Researcher: The target is a DUF3806 domain-containing protein from Gammaproteobacteria.

Target sequence: MSVSGSELKQLMIDTAADASAYAAEEFAATLDQSVESLETVDQLILQAREKYGQDIHNSEIIFTLCNMFGAYVGEIFRNQYGGTWVYDASDNQAPSVFLQKGEYTFAFAGIIYQRLINDQTLSVRRYYEEAVTNAVPKQ

Starting nanobody, numbered sequentially along the chain: QVQLVESGGALVQPGGSLRLSCAASGFTFGTFAMRWYRQAPGKEREWVAGMLPYLGLTSYEDSVKGRFTISRDDARNTVYLQMNSLKPEDTAVYYCNVFSDGFYWGQGTQVTVSS

Modelled complex:
Amino acid sequence: MSVSGSELKQLMIDTAADASAYAAEEFAATLDQSVESLETVDQLILQAREKYGQDIHNSEIIFTLCNMFGAYVGEIFRNQYGGTWVYDASDNQAPSVFLQKGEYTFAFAGIIYQRLINDQTLSVRRYYEEAVTNAVPKQ
Amino acid sequence: QVQLVESGGALVQPGGSLRLSCAASGFTFGTFAMRWYRQAPGKEREWVAGMLPYLGLTSYEDSVKGRFTISRDDARNTVYLQMNSLKPEDTAVYYCNVFSDGFYWGQGTQVTVSS
Repeated sequence: MSVSGSELKQLMIDTAADASAYAAEEFAATLDQSVESLETVDQLILQAREKYGQDIHNSEIIFTLCNMFGAYVGEIFRNQYGGTWVYDASDNQAPSVFLQKGEYTFAFAGIIYQRLINDQTLSVRRYYEEAVTNAVPKQ
Repeated sequence: QVQLVESGGALVQPGGSLRLSCAASGFTFGTFAMRWYRQAPGKEREWVAGMLPYLGLTSYEDSVKGRFTISRDDARNTVYLQMNSLKPEDTAVYYCNVFSDGFYWGQGTQVTVSS
């Protein structure tokens, strides 16, 4: 079943709210939709790795965390700078949901994945700041 | 292959109760957030209730809070929506949803509240 643009927007808002509830309940952490809270997301990713241990490599756990935190980060960006959520199910190895701002596309779930699995030195907060610099010129 | 099958929709009088079921397969039950949405005629689908993964914490849209309860039965891989104090405004097709490697919906079940 395809998803209309307005349905997708609402689903991503709902998914971002789930991330905040999950952070509070599973980690006693506050996600308040501020840019500053992206440092909290960076820490939550490390805490999730400790919590799940070897299970962190389970694809369903990965999808759960990446979907929720990716939606959360993207909603911060969209609320501040605009953009349009886009759903692409054509390739199961690429992010299925991304935010489009002008000519740029941002797979926020992808950066969650990279920090979670591949490179714990990658910062979600820094990625967000680079996304803003690239997509929102200050001229 | 993710599949969701809703059931339990019926015609009921105002003030009545129904329990909807969503039988889930194709993923490990409890791993993803599961949600109920509804779509009234001529309207877009709206969120009704959700259940977070693992601990299963629940949340509700304001107009149904106190009347509807989402729950699950892990042995049956089934999510429920218990609907009490039904109003004509609750008339809609009810869908369950999961967001895993994509968005998945069931075919929906019709709830009609009228005297």

Modeller: Every structure and outcome here is a prediction, and none comes from measurement.

Researcher: What does Leu52Glu do in the binder's CDR2?

Modeller: Leu52 has no reliable contacts to describe, since the starting design has no dependable placement on the target. The variant ranks lower and is just as uncertainly placed, so contacts cannot explain the drop. The starting design remains the reference.

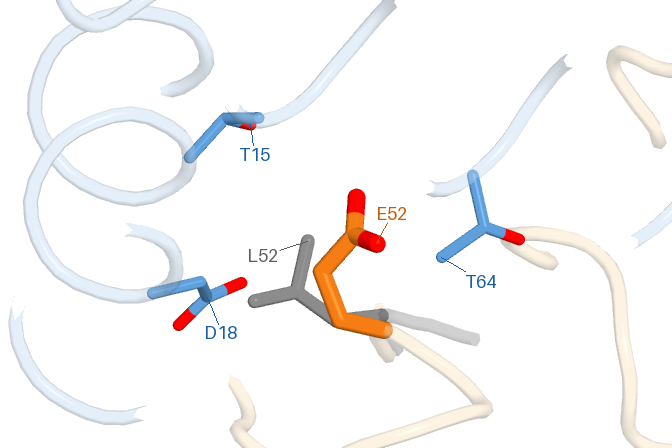
Leu52Glu with target Thr15, Asp18 and Thr64, showing the old side chain in gray, the new one in orange and target residues in blue. Each close-up shows one of several predicted models, with close polar atoms joined by dashes; some don't hold up in repeat predictions, and the text doesn't count them.

Researcher: And Leu55Val, in the same loop?

Modeller: Leu55 likewise has no partners that can be assigned. This variant ranks higher and becomes the reference. The binder now settles into a defined position, with Val55 against target Glu25. The shorter, branched side chain may let the loop sit more comfortably against that helix.

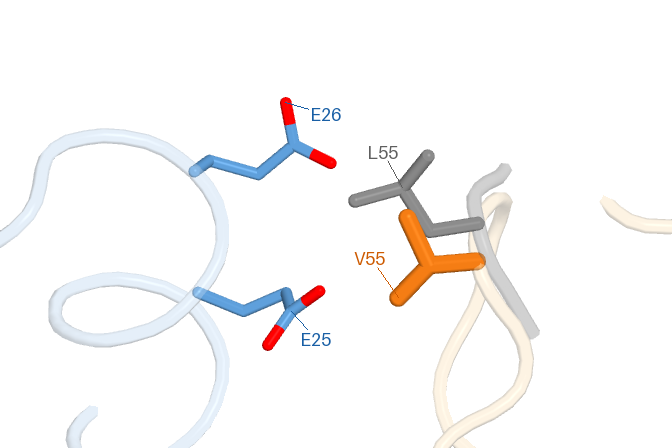
Leu55Val with target Glu25 and Glu26.

Researcher: What about Leu52Asp+Ser100Phe?

Modeller: In the reference, binder Leu52 rests on target Asp18 and Ala21, and Ser100 in CDR3 makes a backbone hydrogen bond to target Asn67. Predicted binding is much weaker, and the placement becomes uncertain. An acid beside Asp18 could be repelled, which would also fit Leu52Glu, but the bulky Phe100 may share the blame.

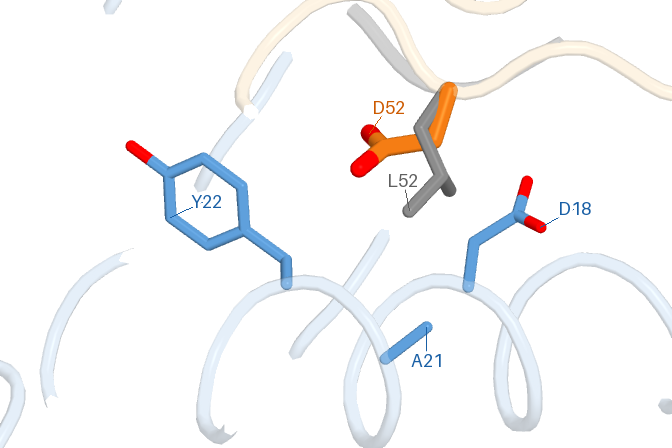
Leu52Asp with target Asp18, Ala21 and Tyr22.

Researcher: How does Phe99Leu fare in CDR3?

Modeller: Phe99 lies against target Thr15, Asn67 and Val97, and its backbone hydrogen-bonds to Asn67. The substitution is expected to reduce affinity. No clear binding arrangement emerges. Leucine is still hydrophobic, so the likely loss is the size and flat face of the ring.

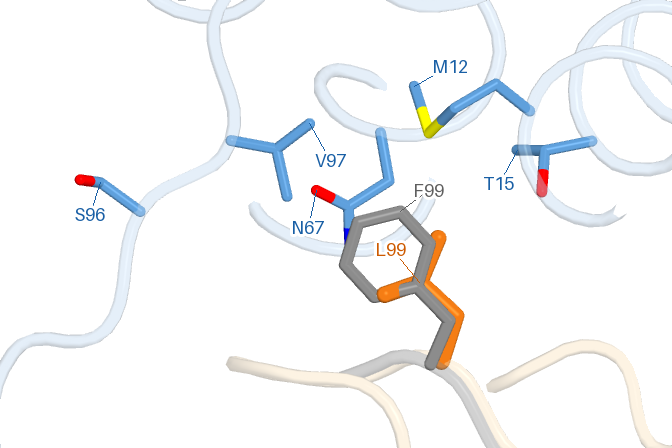
Phe99Leu with target Met12, Thr15, Asn67 and Val97.

Researcher: What happens with Phe32Trp in CDR1?

Modeller: Phe32 packs against Glu60, Phe63 and Thr64 on a target helix. The variant ranks far lower, with no trustworthy fit to the target. The larger double ring may be too much for the space along that helix.

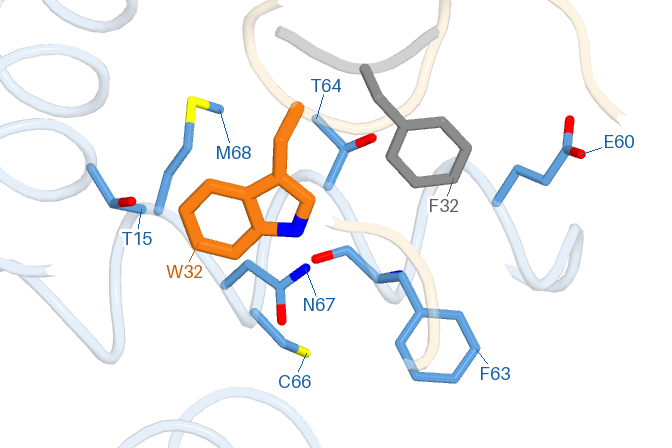
Phe32Trp with target Glu60, Phe63, Thr64 and Asn67.

Researcher: Back at binder position 99, what does Phe99Arg do?

Modeller: It replaces the ring that touches target Thr15, Asn67 and Val97, and is predicted to destabilize the complex greatly. The binder's position is unresolved. Arginine probably brings a charge into a largely uncharged patch, where shedding its water would be costly.

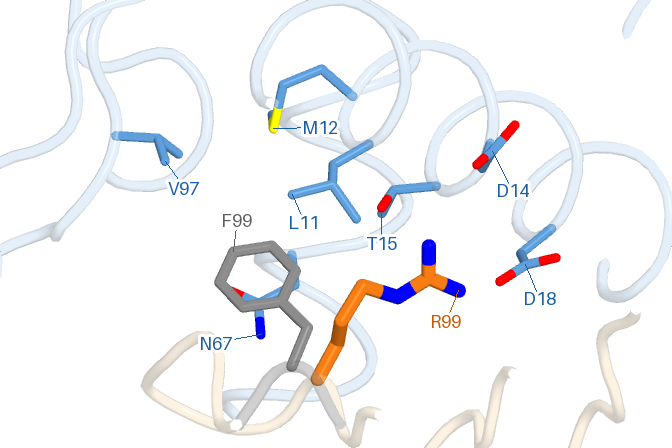
Phe99Arg with target Met12, Thr15, Asn67 and Val97.

Researcher: And Phe99Met+Ser100Asn?

Modeller: Both original residues make backbone hydrogen bonds to target Asn67, and Phe99 adds its ring packing. The pair ranks far below the reference and has no settled placement. Flexible methionine may be a poor substitute for a rigid ring, although its effect cannot be separated from that of Asn100.

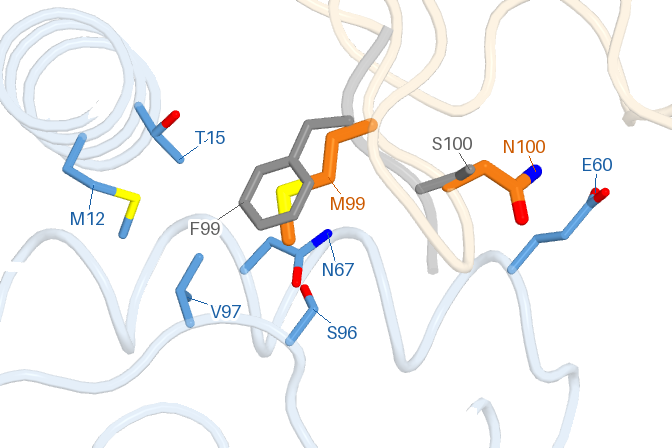
Phe99Met+Ser100Asn with target Thr15, Asn67 and Val97.

Researcher: The target's Glu60 is acidic. How does Phe32Arg do beside it?

Modeller: Phe32 touches that glutamate, along with target Phe63 and Thr64. With arginine, predicted binding is far weaker. The model finds no dependable arrangement, so there is no salt bridge to point to. A nearby opposite charge apparently does not make up for the lost ring packing.

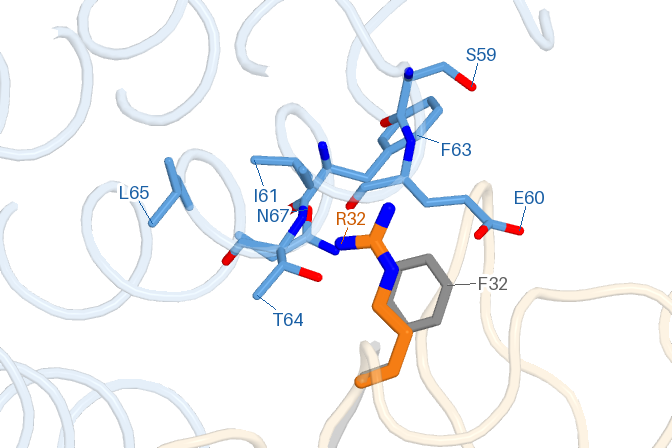
Phe32Arg with target Glu60, Phe63 and Thr64.

Researcher: What about Phe32Trp+Tyr54Lys?

Modeller: Besides Phe32 on the Glu60 helix, this changes Tyr54 in CDR2, which leans on target Tyr22. The variant ranks lower, and its placement is uncertain. The drop is smaller than with Phe32Trp alone, so Lys54 may offset some of the cost, but no reliable contacts show how.

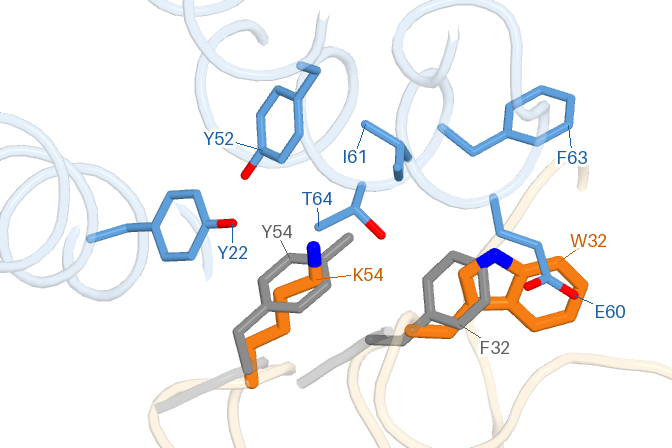
Phe32Trp+Tyr54Lys with target Tyr22, Glu60, Phe63 and Thr64.

Researcher: How does Arg35Asp+Phe99Ile compare?

Modeller: Arg35 in CDR1 hydrogen-bonds to target Thr15 and forms a salt bridge with target Asp18, while Phe99 also touches Thr15, plus Asn67 and Val97. Together the substitutions are expected to reduce affinity sharply, and the binder loses its defined position. Reversing the charge probably turns attraction to Asp18 into repulsion, but the ring at 99 goes too, and either could matter.

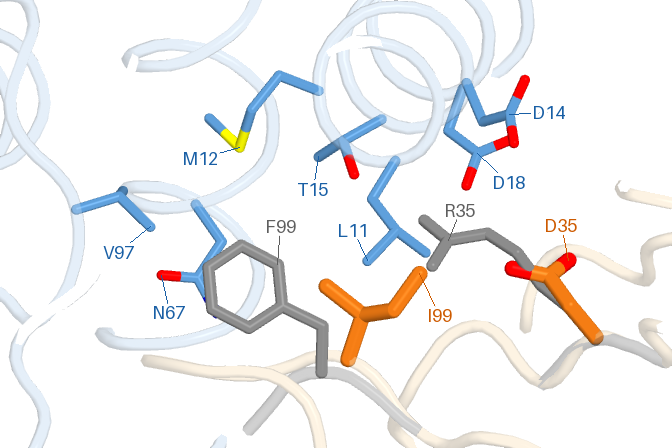
Arg35Asp+Phe99Ile with target Thr15, Asp18, Asn67 and Val97.

Researcher: What does Phe27Leu+Phe103Trp do?

Modeller: Phe27 in CDR1 only grazes target Glu60. Phe103 in CDR3 sits among target Leu8, Leu11, Met12 and Tyr87, with a backbone hydrogen bond to Tyr87. This variant ranks much lower and cannot be placed with confidence. Tryptophan may crowd that hydrophobic patch, or losing Phe27 may disturb the shape of CDR1.

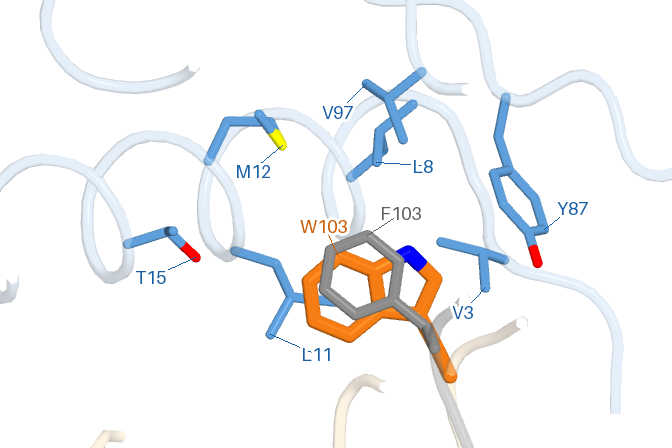
Phe103Trp with target Leu8, Leu11, Met12 and Tyr87.

Researcher: And Phe32Tyr, which adds just a hydroxyl?

Modeller: The unmodified ring lies on target Glu60, Phe63 and Thr64. The addition is predicted to destabilize the complex severely, leaving no clear binding arrangement. Taken with the tryptophan and arginine results, this suggests a snug site with little tolerance for extra length or polarity.

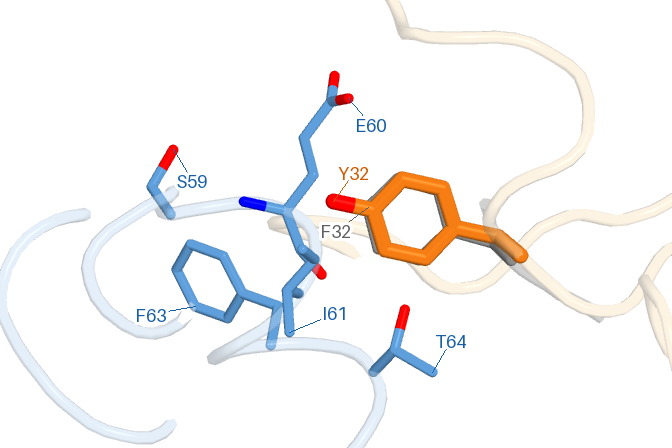
Phe32Tyr with target Glu60, Phe63 and Thr64.

Researcher: How about Thr31Ile+Phe32Leu?

Modeller: Thr31 touches target Glu60 and makes a backbone hydrogen bond to target Thr64, right beside the Phe32 contacts. Predicted binding is weaker, and the placement is again unreliable. Leucine may underfill the space the ring occupies, though Ile31 could also contribute.

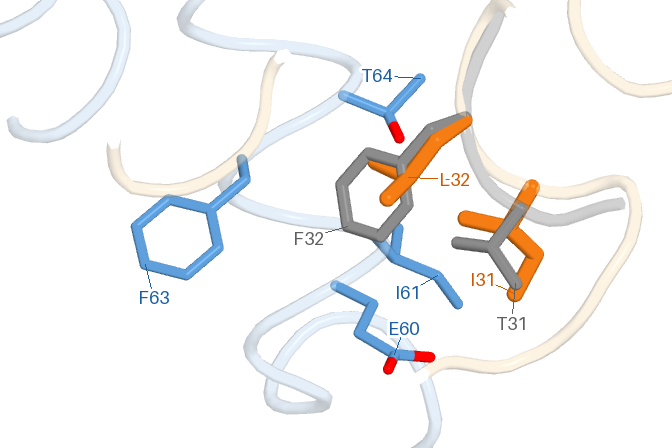
Thr31Ile+Phe32Leu with target Glu60, Phe63 and Thr64.

Researcher: What happens with Ser59Arg+Phe103Ile?

Modeller: Ser59 in CDR2 has no lasting contact with the target, and Phe103 occupies the patch formed by target Leu8, Leu11, Met12 and Tyr87. The pair is expected to enhance affinity greatly and becomes the reference.

Arg59 packs on target Ala17 and forms a salt bridge with Asp18. Ile103 keeps Leu11, Tyr87 and the backbone hydrogen bond, but gives up Leu8 and Met12. Elsewhere, binder Arg35 gains target Leu11 and Phe99 gains Met12, while binder Tyr37 and Trp105 lose Leu11 and Val55 leaves Glu25. The added charge pair and a closer fit around the smaller isoleucine are both plausible reasons, and neither substitution is tested alone.

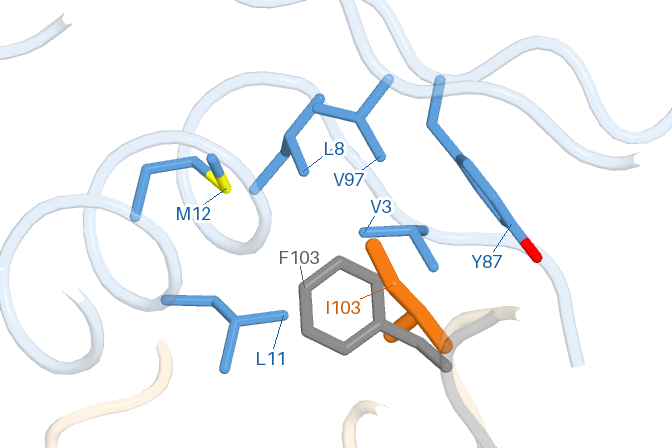
Phe103Ile with target Leu8, Leu11, Met12 and Tyr87.

Researcher: On that reference, what does Phe99Trp+Ser100Asp do?

Modeller: Phe99 now touches target Met12, Thr15, Asn67 and Val97, and both it and Ser100 hydrogen-bond to Asn67 through the backbone. The variant ranks far higher, so both substitutions carry forward.

The binder shifts on the target. Trp99 packs against Leu11, Met12 and Val97, Asp100 only brushes Phe63, and both hydrogen bonds to Asn67 disappear. Binder Phe32 picks up target Asn67, Tyr37 picks up Gln10 and Leu52 picks up Thr64, while binder Thr28 and Thr31 let go of Glu60. A larger aromatic face may cover the hydrophobic patch better, consistent with the poor showing of nonaromatic residues at 99. Asp100 could still contribute, perhaps by shaping the loop.

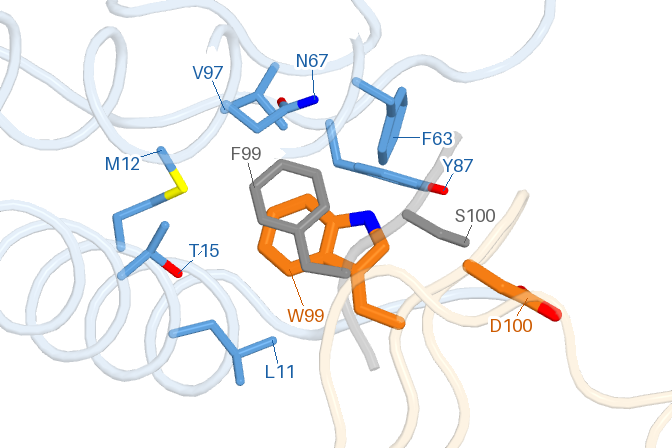
Phe99Trp+Ser100Asp with target Leu11, Met12, Phe63, Asn67 and Val97.

Researcher: And Arg35Gly+Val55Ala?

Modeller: Arg35 still holds target Thr15 and Asp18, and in the shifted arrangement Val55 nestles against target Tyr22, Thr64 and Leu65. Predicted binding is much weaker, with no dependable placement, so the reference stays. Glycine cannot make the arginine's side-chain bonds and alanine offers less packing surface, so both losses may count.

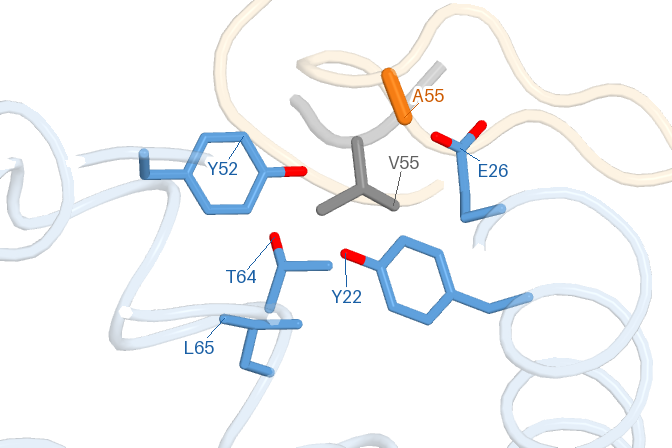
Val55Ala with target Tyr22, Thr64 and Leu65.

Researcher: Which design comes out best overall?

Modeller: The one carrying Leu55Val+Ser59Arg+Phe99Trp+Ser100Asp+Phe103Ile. It ranks far above the starting design, and its interface is predicted with confidence.

Final sequence: QVQLVESGGALVQPGGSLRLSCAASGFTFGTFAMRWYRQAPGKEREWVAGMLPYVGLTRYEDSVKGRFTISRDDARNTVYLQMNSLKPEDTAVYYCNVWDDGIYWGQGTQVTVSS

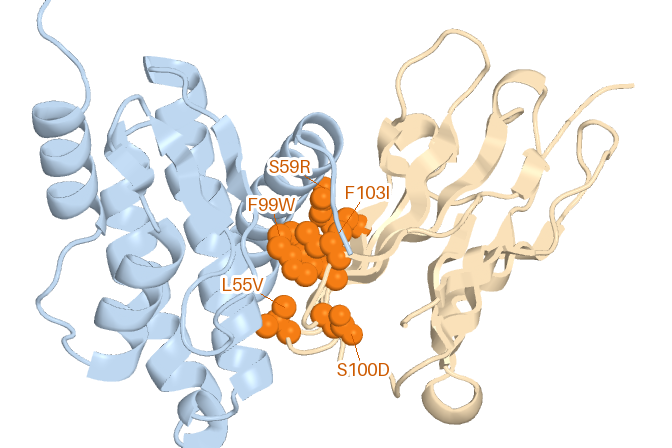
The whole final complex, with the target in pale blue, the binder in pale orange and the side chains that differ from the start as orange spheres.

Researcher: What does this target want from a binder?

Modeller: The predictions favor positive charge around target Asp18, supplied by binder Arg35 and Arg59, which also hydrogen-bond to target Thr15 and the Asp14 backbone, respectively. Beside that, they favor hydrophobic cover from CDR3: a large aromatic at 99 for target Leu11, Met12 and Val97, and a compact isoleucine at 103 for Val3, Leu11 and Tyr87. These preferences rest largely on paired substitutions.

At binder position 32, phenylalanine is preferred over every alternative tried, and it ends up against target Phe63, Thr64 and Asn67. CDR2 does well with aliphatic side chains, with Leu52, Val55 and Leu57 together covering target Asp18, Ala21, Tyr22, Thr64 and Leu65. The framework contributes too, although it is never varied: binder Tyr37 and Trp47 meet target Asp14, and Arg45 forms a salt bridge with Glu7.

The predictions argue against acids at binder positions 35 and 52 near Asp18, nonaromatic residues at 99 and replacing Phe32. Less certainly, they also disfavor extra bulk at 103 and trimming Arg35 and Val55.